The starting design is an antibody Fv modelled against a CBS domain protein from Pseudonocardiaceae. All structures and binding effects described here are predicted by computation, and none has been measured in a laboratory.

Target: MSPTSTPSAAATTAVREVVDRNLATVEPDATLQDVAEELALDEIGVVVVQHGHEPIGLISERDLVTVLASGGDLETQATDLMTVDLVTAGEDTSVADVGRLMVDARVRHVLVRGPGERDDPDNGPVTGIVSMRDVVRFLLDDLG

Starting design: VH: EVTLKESGPALVKPTQTLTLTCTFSGFSASNSTGLLGWIRQPPGKALEWLANIVGKDFNFYNPSLKNRLTISKDTSKNQVVLTMTNMDPVDTATYYCARSKYNAFDVWGQGTMVTVSS VL: DIQMTQSPSSLSASVGDRVTITCLASEDISYALAWYQQKPGKAPKLLIYAADNLESGVPSRFSGSGSGTDYTLTISSLQPEDFATYYCQQHKVSLYTFGGGTKVEIK

Predicted starting complex, target first:
Amino acid sequence: MSPTSTPSAAATTAVREVVDRNLATVEPDATLQDVAEELALDEIGVVVVQHGHEPIGLISERDLVTVLASGGDLETQATDLMTVDLVTAGEDTSVADVGRLMVDARVRHVLVRGPGERDDPDNGPVTGIVSMRDVVRFLLDDLG
Amino acid sequence: EVTLKESGPALVKPTQTLTLTCTFSGFSASNSTGLLGWIRQPPGKALEWLANIVGKDFNFYNPSLKNRLTISKDTSKNQVVLTMTNMDPVDTATYYCARSKYNAFDVWGQGTMVTVSS
Amino acid sequence: DIQMTQSPSSLSASVGDRVTITCLASEDISYALAWYQQKPGKAPKLLIYAADNLESGVPSRFSGSGSGTDYTLTISSLQPEDFATYYCQQHKVSLYTFGGGTKVEIK
């Protein structure tokens, strides 16, 4: 196998084609117990903390393990341990650009937003999530 | 271009409530959620984070001050408003509005000095 | 709370010197660290985000490094405009915290 002289599939494929639409979520008043229950059902290994329909944080399996190892307990609230200031991309963003965003922002997950309202087009609903693993899998499959 | 400008009183008496307004423009959340927040700095001292607002109405507050702080956003005016109750002379500081992107505050207002004195 | 301990609190240096400032987090912050420069009477200016990414327009003599709990800002060859106070800031969790600052003064 070898790359061709044409643009890579990652540069021309929109992230909506690789996104995971099965989004595990909790409310801000959720506990670590609630997060663990959601993580047990979720193959991605992350849970999105949502306020209404707005994502406000992410909690990973690693975050959960770290808090418990540090003496936290199951009644700890999600908002106390979540990663904030989330990185998002629109559904038409290329897989390559999402990968570049992950490297630059040092994040392993990017939330994918659908189109927003006419008066707020950049603030669409979160429709899915893509992981660094998903991007790497796509790149490896493209190599053939 | 993103700009932020703080406005509010320069002088507040002890026990009064401070209201500060941040007027913003050029803000886009295309690749991140984008957070607007308030940071203060007493004269000659370090920076202290006060509050952020996420999206339309979710708020984070510095735990040591949370019972005195309220942050809100008025999207029709492109404004974020901070209210801080029961002001004390130790609250004398420059108050900054800032925008976060990629988990860092990349745009700051010029700051507004608030003196709390009888 | 994630406490940020910054050292030294001040230092004196000459133009051309290599300057190193350290920031110690009370727990692992996984590269979620920013560095700011602040000159007297001015707002802070972002230099470095995510531990080692240089903000647009910042001179290449500034660099960040570190991992886990230990982070470093380096100025490879100090210039006259670099005399300022420098702050680190963690952004791993919702309670953002800043270091106490390092004042860099002319020798």
């Amino acid at each position: 196998m070898s790359p061709t002289s044409t643009p890579s599939a990652a540069a021309t494929t929109a992230v909506r084609e690789v996104v995971d639409r099965n989004l595990a979520t909790v409310e801000p008043d959720a506990t670590l117990q609630d997060v663990a229950e959601e993580l047990a059902l979720d193959e991605i290994g992350v849970v999105v903390v949502q306020h209404g329909h707005e994502p406000i944080g992410l909690i990973s399996e690693r975050d959960l393990v770290t808090v418990l190892a540090s003496g936290g307990d199951l009644e700890t609230q999600a908002t106390d341990l979540m990663t904030v200031d989330l990185v998002t991309a629109g559904e038409d963003t290329s897989v390559a650009d999402v990968g570049r965003l992950m490297v630059d922002a040092r994040v392993r997950h990017v939330l994918v937003r659908g189109p927003g309202e006419r008066d707020d087009p950049d603030n669409g609903p979160v429709t899915g999530i893509v992981s660094m693993r998903d991007v790497v899998r796509f790149l490896l499959d493209d190599l053939g | 271009e993103v700009t932020l400008k703080e406005s509010g009183p320069a002088l507040v008496k002890p026990t009064q409530t401070l209201t500060l307004t941040c007027t913003f423009s050029g803000f886009s959340a295309s690749n991140s959620t984008g957070l607007l927040g308030w940071i203060r700095q007493p004269p000659g001292k370090a920076l202290e984070w006060l509050a952020n607002i996420v999206g339309k109405d979710f708020n984070f507050y510095n735990p040591s001050l949370k019972n005195r702080l309220t942050i809100s956003k008025d999207t029709s005016k492109n404004q974020v408003v901070l209210t801080m109750t029961n002001m004390d002379p130790v609250d004398t500081a420059t108050y900054y509005c800032a925008r976060s992107k990629y988990n860092a505050f990349d745009v700051w207002g010029q700051g507004t000095m608030v003196t709390v004195s009888s | 709370d994630i406490q940020m301990t910054q050292s030294p609190s001040s230092l004196s240096a000459s133009v051309g010197d290599r300057v190193t400032i350290t920031c110690l987090a009370s727990e692992d912050i996984s590269y979620a660290l920013a560095w700011y420069q602040q000159k007297p009477g001015k707002a802070p200016k972002l230099l470095i985000y995510a531990a080692d990414n240089l903000e647009s327009g910042v001179p290449s003599r500034f660099s960040g490094s570190g991992s886990g709990t230990d982070y470093t800002l380096t100025i490879s060859s100090l210039q006259p405009e670099d005399f300022a106070t420098y702050y680190c800031q963690q952004h791993k969790v919702s309670l953002y915290t800043f270091g106490g600052g390092t004042k860099v003064e002319i020798k």

H: and L: mark heavy- and light-chain residues, while target residues have no prefix. Numbering runs sequentially along each chain.

The heavy chain gathers H:L35, H:S100 and H:N103 around D85, in a target loop, and H:F58 rests against P28, H51, I56 and T79. The light chain forms salt bridges from L:D52 to R106 and from L:K92 to D63. Each trial mutates the template, meaning the best design so far, and is compared with it.

Problem: What does H:S30Y + H:F58L do to binding?

Solution: The pair is predicted to impair binding. In the template, H:S30 in CDR-H1 has no stable partner, whereas H:F58 in CDR-H2 covers the patch around I56. Leucine may cover it less well, but the variant cannot be placed reliably, and neither mutation is tested alone.

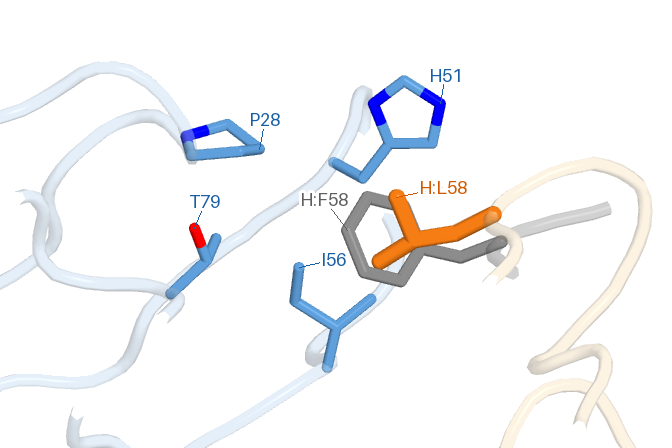
H:F58L is shown with the old side chain in gray, the new one in orange, and target residues P28, H51, I56 and T79 in blue. In every panel, a dashed line is a polar contact in that particular model; the description keeps to bonds found in a majority of the models.

Problem: How does H:G34Y + L:Y31R fare?

Solution: This variant is predicted to bind worse. Beforehand, H:G34 in CDR-H1 grazes D85 and L:Y31 in CDR-L1 lies against R106. Tyrosine could crowd D85 and arginine could repel R106, though without a dependable pose both remain guesses.

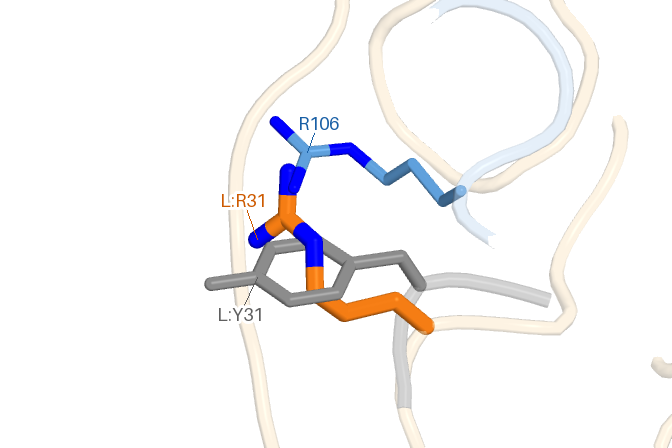
L:Y31R is shown with target R106.

Problem: What follows from H:F60I + H:N103G?

Solution: The result is a large predicted gain, and it becomes the template. In CDR-H3, H:G103 gives up asparagine's packing against D85 but keeps the backbone hydrogen bond. In CDR-H2, H:I60 only brushes V84, where phenylalanine lay against M82 and V84. Elsewhere, H:V54 meets V84, H:S30 hydrogen-bonds to D120 and the L:K92 backbone to T83, while H:D57 loses its bond to H51. Smaller side chains may let the target loop settle better, but the credit cannot be divided.

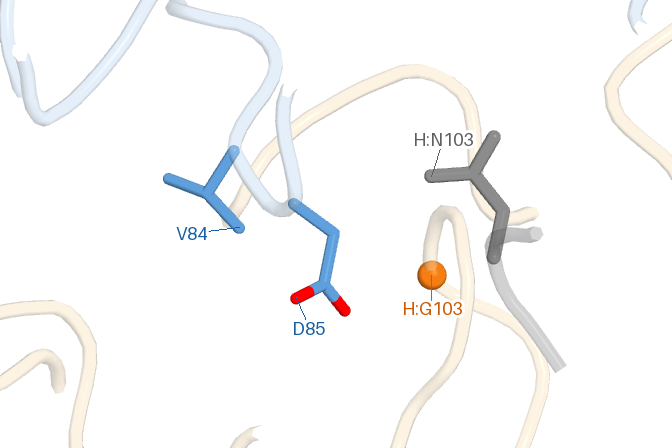
H:N103G is shown with target V84 and D85.

Problem: How does H:N31H + L:S94I compare with the template?

Solution: It is predicted to bind more weakly. In CDR-L3, L:S94 hydrogen-bonds to the backbones of T79 and M82; isoleucine loses those bonds and retains only the contact with V84. H:N31H merely trades faint contacts with R113 and N123 for one with D120. Losing the small, polar serine is the likelier cause, though it is not isolated.

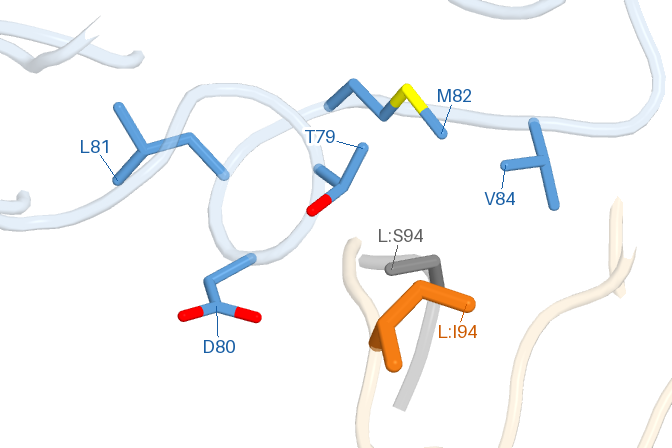
L:S94I is shown with target T79, D80, L81, M82 and V84.

Problem: What is the effect of L:K92L?

Solution: The mutation is predicted to weaken binding. Leucine preserves this CDR-L3 position's backbone bond to T83 but cannot form the salt bridge to helical D63, suggesting that the positive charge matters. The bond from H:S30 to D120 also disappears.

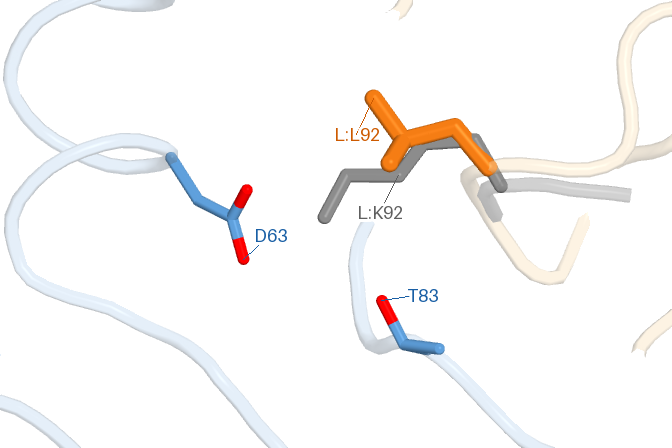
L:K92L is shown with target D63 and T83.

Problem: What happens with H:S30R?

Solution: Predicted binding is about the same, so the template stays. Serine's hydrogen bond to D120 gives way to glancing contacts with D119, D120 and N123. Arginine forms no salt bridge despite the nearby acids, and the original bond appears dispensable.

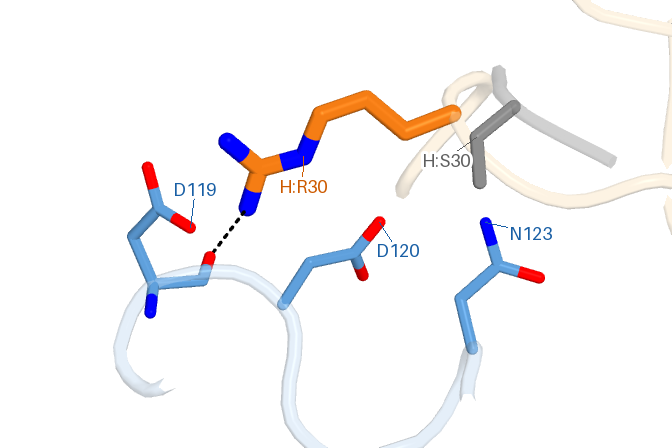
H:S30R is shown with target D119, D120 and N123.

Problem: Does L:L95V alter binding?

Solution: Little change is predicted, and the mutation is not kept. Both side chains only skim D80 from CDR-L3, so shortening leucine probably costs little. H:I60 gains packing against V84 without evident benefit.

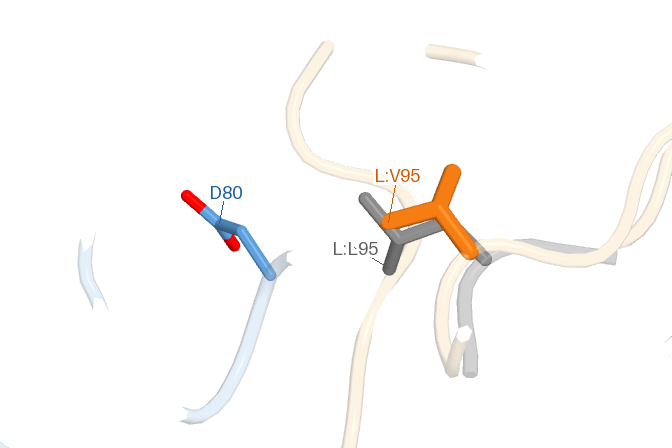
L:L95V is shown with target D80.

Problem: Where does H:F58L + H:Y102R leave the design?

Solution: It is predicted to bind far worse. The pair removes the H:F58 ring from the I56 patch and the H:Y102 ring, in CDR-H3, from V87. Lost hydrophobic packing is a plausible cause, but no trustworthy pose emerges. H:F58L again comes with another mutation, so its own cost is unknown.

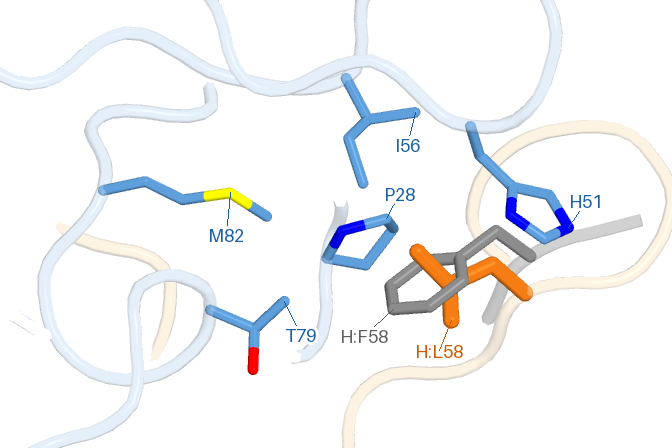
H:F58L is shown with target P28, H51, I56, T79 and M82.

Problem: What comes of H:S32I?

Solution: Binding is predicted to stay much as it was, and the template stands. The CDR-H1 serine only grazes R113 and N123, and isoleucine finds no steady partner, so little seems to be at stake. Neighboring H:N31 comes to rest against D120.

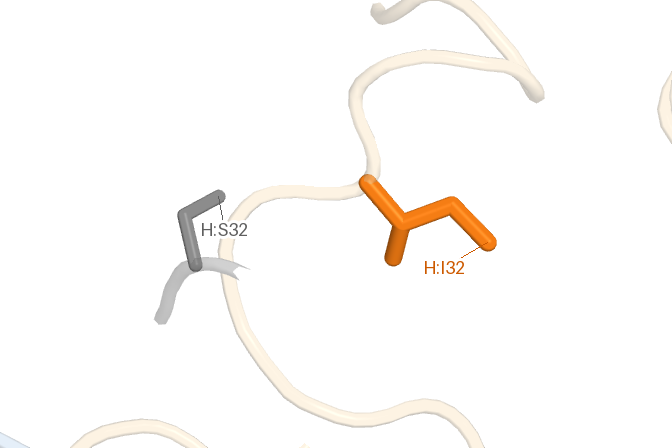
H:S32I is shown with the old binder laid onto the new pose and no target residue near enough to draw.

Problem: How does binding respond to H:S100N?

Solution: There is a predicted loss. The serine in CDR-H3 hydrogen-bonds to D85, whereas asparagine makes no lasting target contact. Although also polar, the longer amide probably cannot reproduce the hydroxyl's geometry.

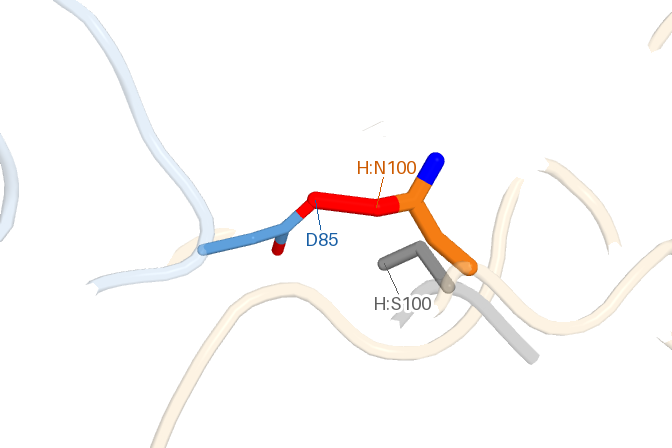
H:S100N is shown with target D85.

Problem: What does L:Y96W do?

Solution: It is predicted to improve binding and joins the template. Tyrosine in CDR-L3 scarcely reaches V84 and D85, while tryptophan lies against both. The larger ring probably fills space beside this target loop.

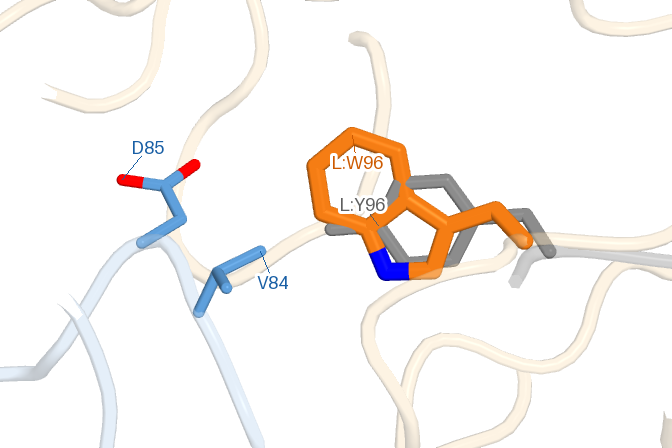
L:Y96W is shown with target V84 and D85.

Problem: How does L:E27L fare?

Solution: The variant is predicted to bind more tightly and becomes the template. Glutamate in CDR-L1 only brushes the helical residues T66 and S70, whereas leucine settles against T66. A nonpolar side chain may suit threonine's methyl group better than a charged one does. The gain comes despite L:L95 losing its packing against D80.

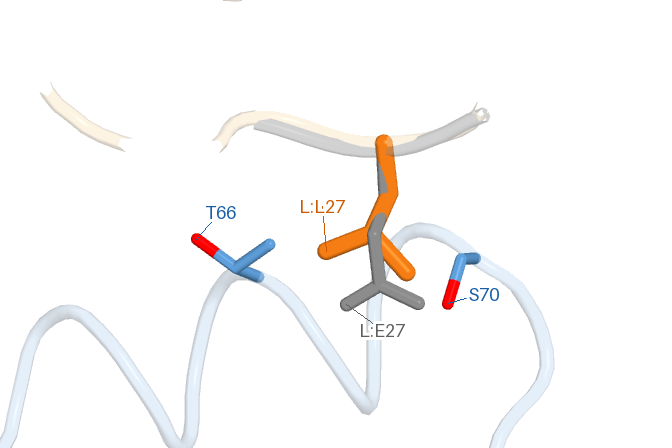
L:E27L is shown with target T66 and S70.

Problem: What is the outcome of L:H91S?

Solution: This mutation is predicted to strengthen binding and is carried forward. Both residues merely skim T83 from CDR-L3, so their own contacts do not explain the result. Elsewhere, H:L35 gains packing against V84 as L:S94 loses it, and H:D57 recovers its hydrogen bond to H51. The smaller residue may act indirectly, by letting the surrounding loops shift.

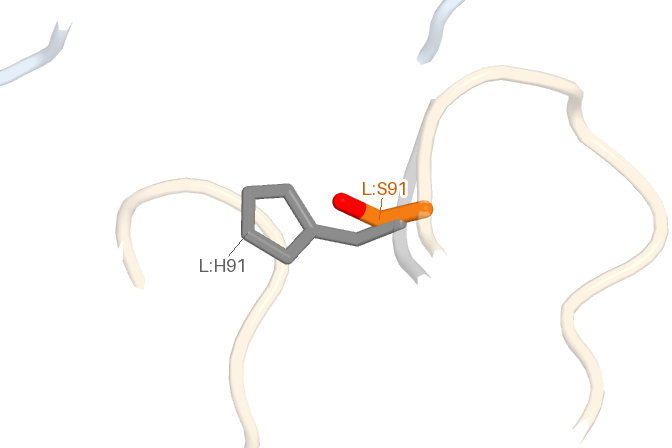
L:H91S is shown with no target residue near enough to draw.

Problem: What happens with H:S100M?

Solution: A large loss is predicted. Methionine gives up the hydrogen bond to D85 and makes no stable contact in return. Contacts from H:L35 to V84, H:D57 to H51 and H:F58 to M82 also vanish. Together with the asparagine result, this suggests that the position needs a small hydroxyl side chain.

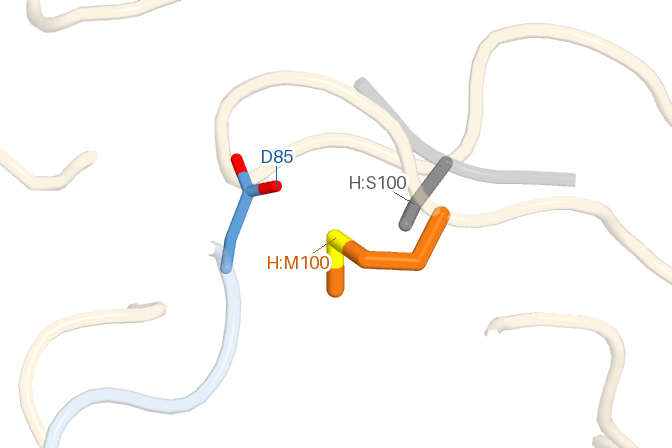
H:S100M is shown with target D85.

Problem: How does H:K101R compare with the template?

Solution: It is predicted to bind about equally well and is not kept. Lysine and arginine both carry a positive charge and only graze D85 from CDR-H3, with neither forming a salt bridge.

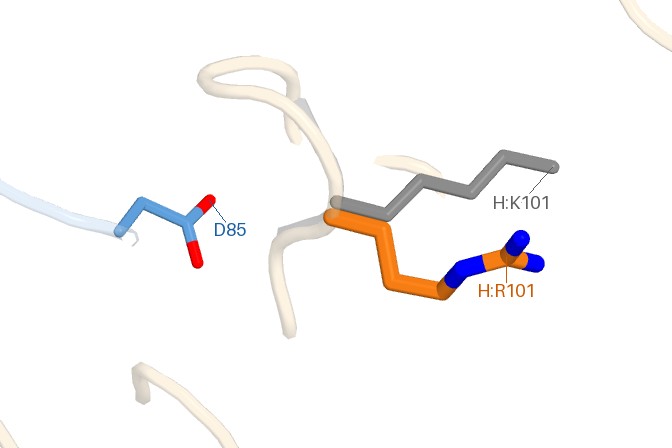
H:K101R is shown with target D85.

The best design overall carries H:F60I + H:N103G + L:E27L + L:H91S + L:Y96W. It is predicted to bind far better than the start, and its interface is modelled with confidence.

Final design: VH: EVTLKESGPALVKPTQTLTLTCTFSGFSASNSTGLLGWIRQPPGKALEWLANIVGKDFNIYNPSLKNRLTISKDTSKNQVVLTMTNMDPVDTATYYCARSKYGAFDVWGQGTMVTVSS VL: DIQMTQSPSSLSASVGDRVTITCLASLDISYALAWYQQKPGKAPKLLIYAADNLESGVPSRFSGSGSGTDYTLTISSLQPEDFATYYCQQSKVSLWTFGGGTKVEIK

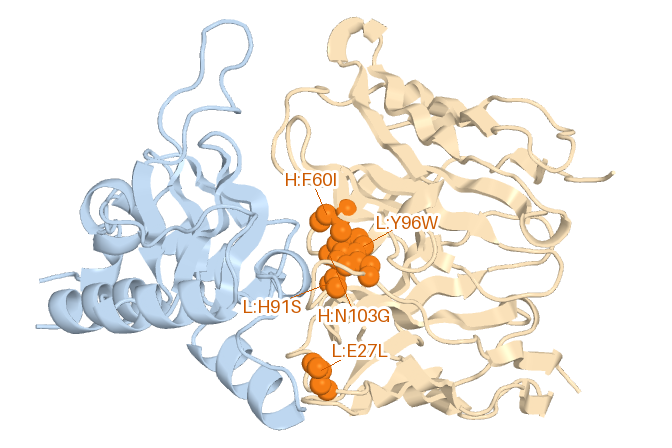
The final complex is shown with the target in pale blue, the binder in pale orange, and the side chains that differ from the start as orange spheres.

Against this target, the predictions favor a close fit around the loop from M82 to D85. D85 takes hydrogen bonds from the small hydroxyl of H:S100 and the backbones of H:Y102 and H:G103. V84 is met by the hydrophobic H:L35, H:V54 and L:W96, while the serine L:S94 bonds to the nearby target backbone. Smaller residues are favored at L:91 and, as a pair, at H:60 and H:103.

Around that core, the favored design holds the rings of H:F58 on the I56 patch, H:Y102 on V87 and L101, and L:Y31 on R106, although each is only replaced alongside another mutation. It also sets nonpolar L:L27 against T66 and S70, and pairs charges from L:K92 to D63, L:D28 to R62 and L:D52 to R106, of which only the first is tested. The predictions argue against longer side chains at H:100 and against removing the charge at L:92, and more tentatively against losing those rings or the serine at L:94. The swaps tried at H:30, H:32, H:101 and L:95 make little predicted difference.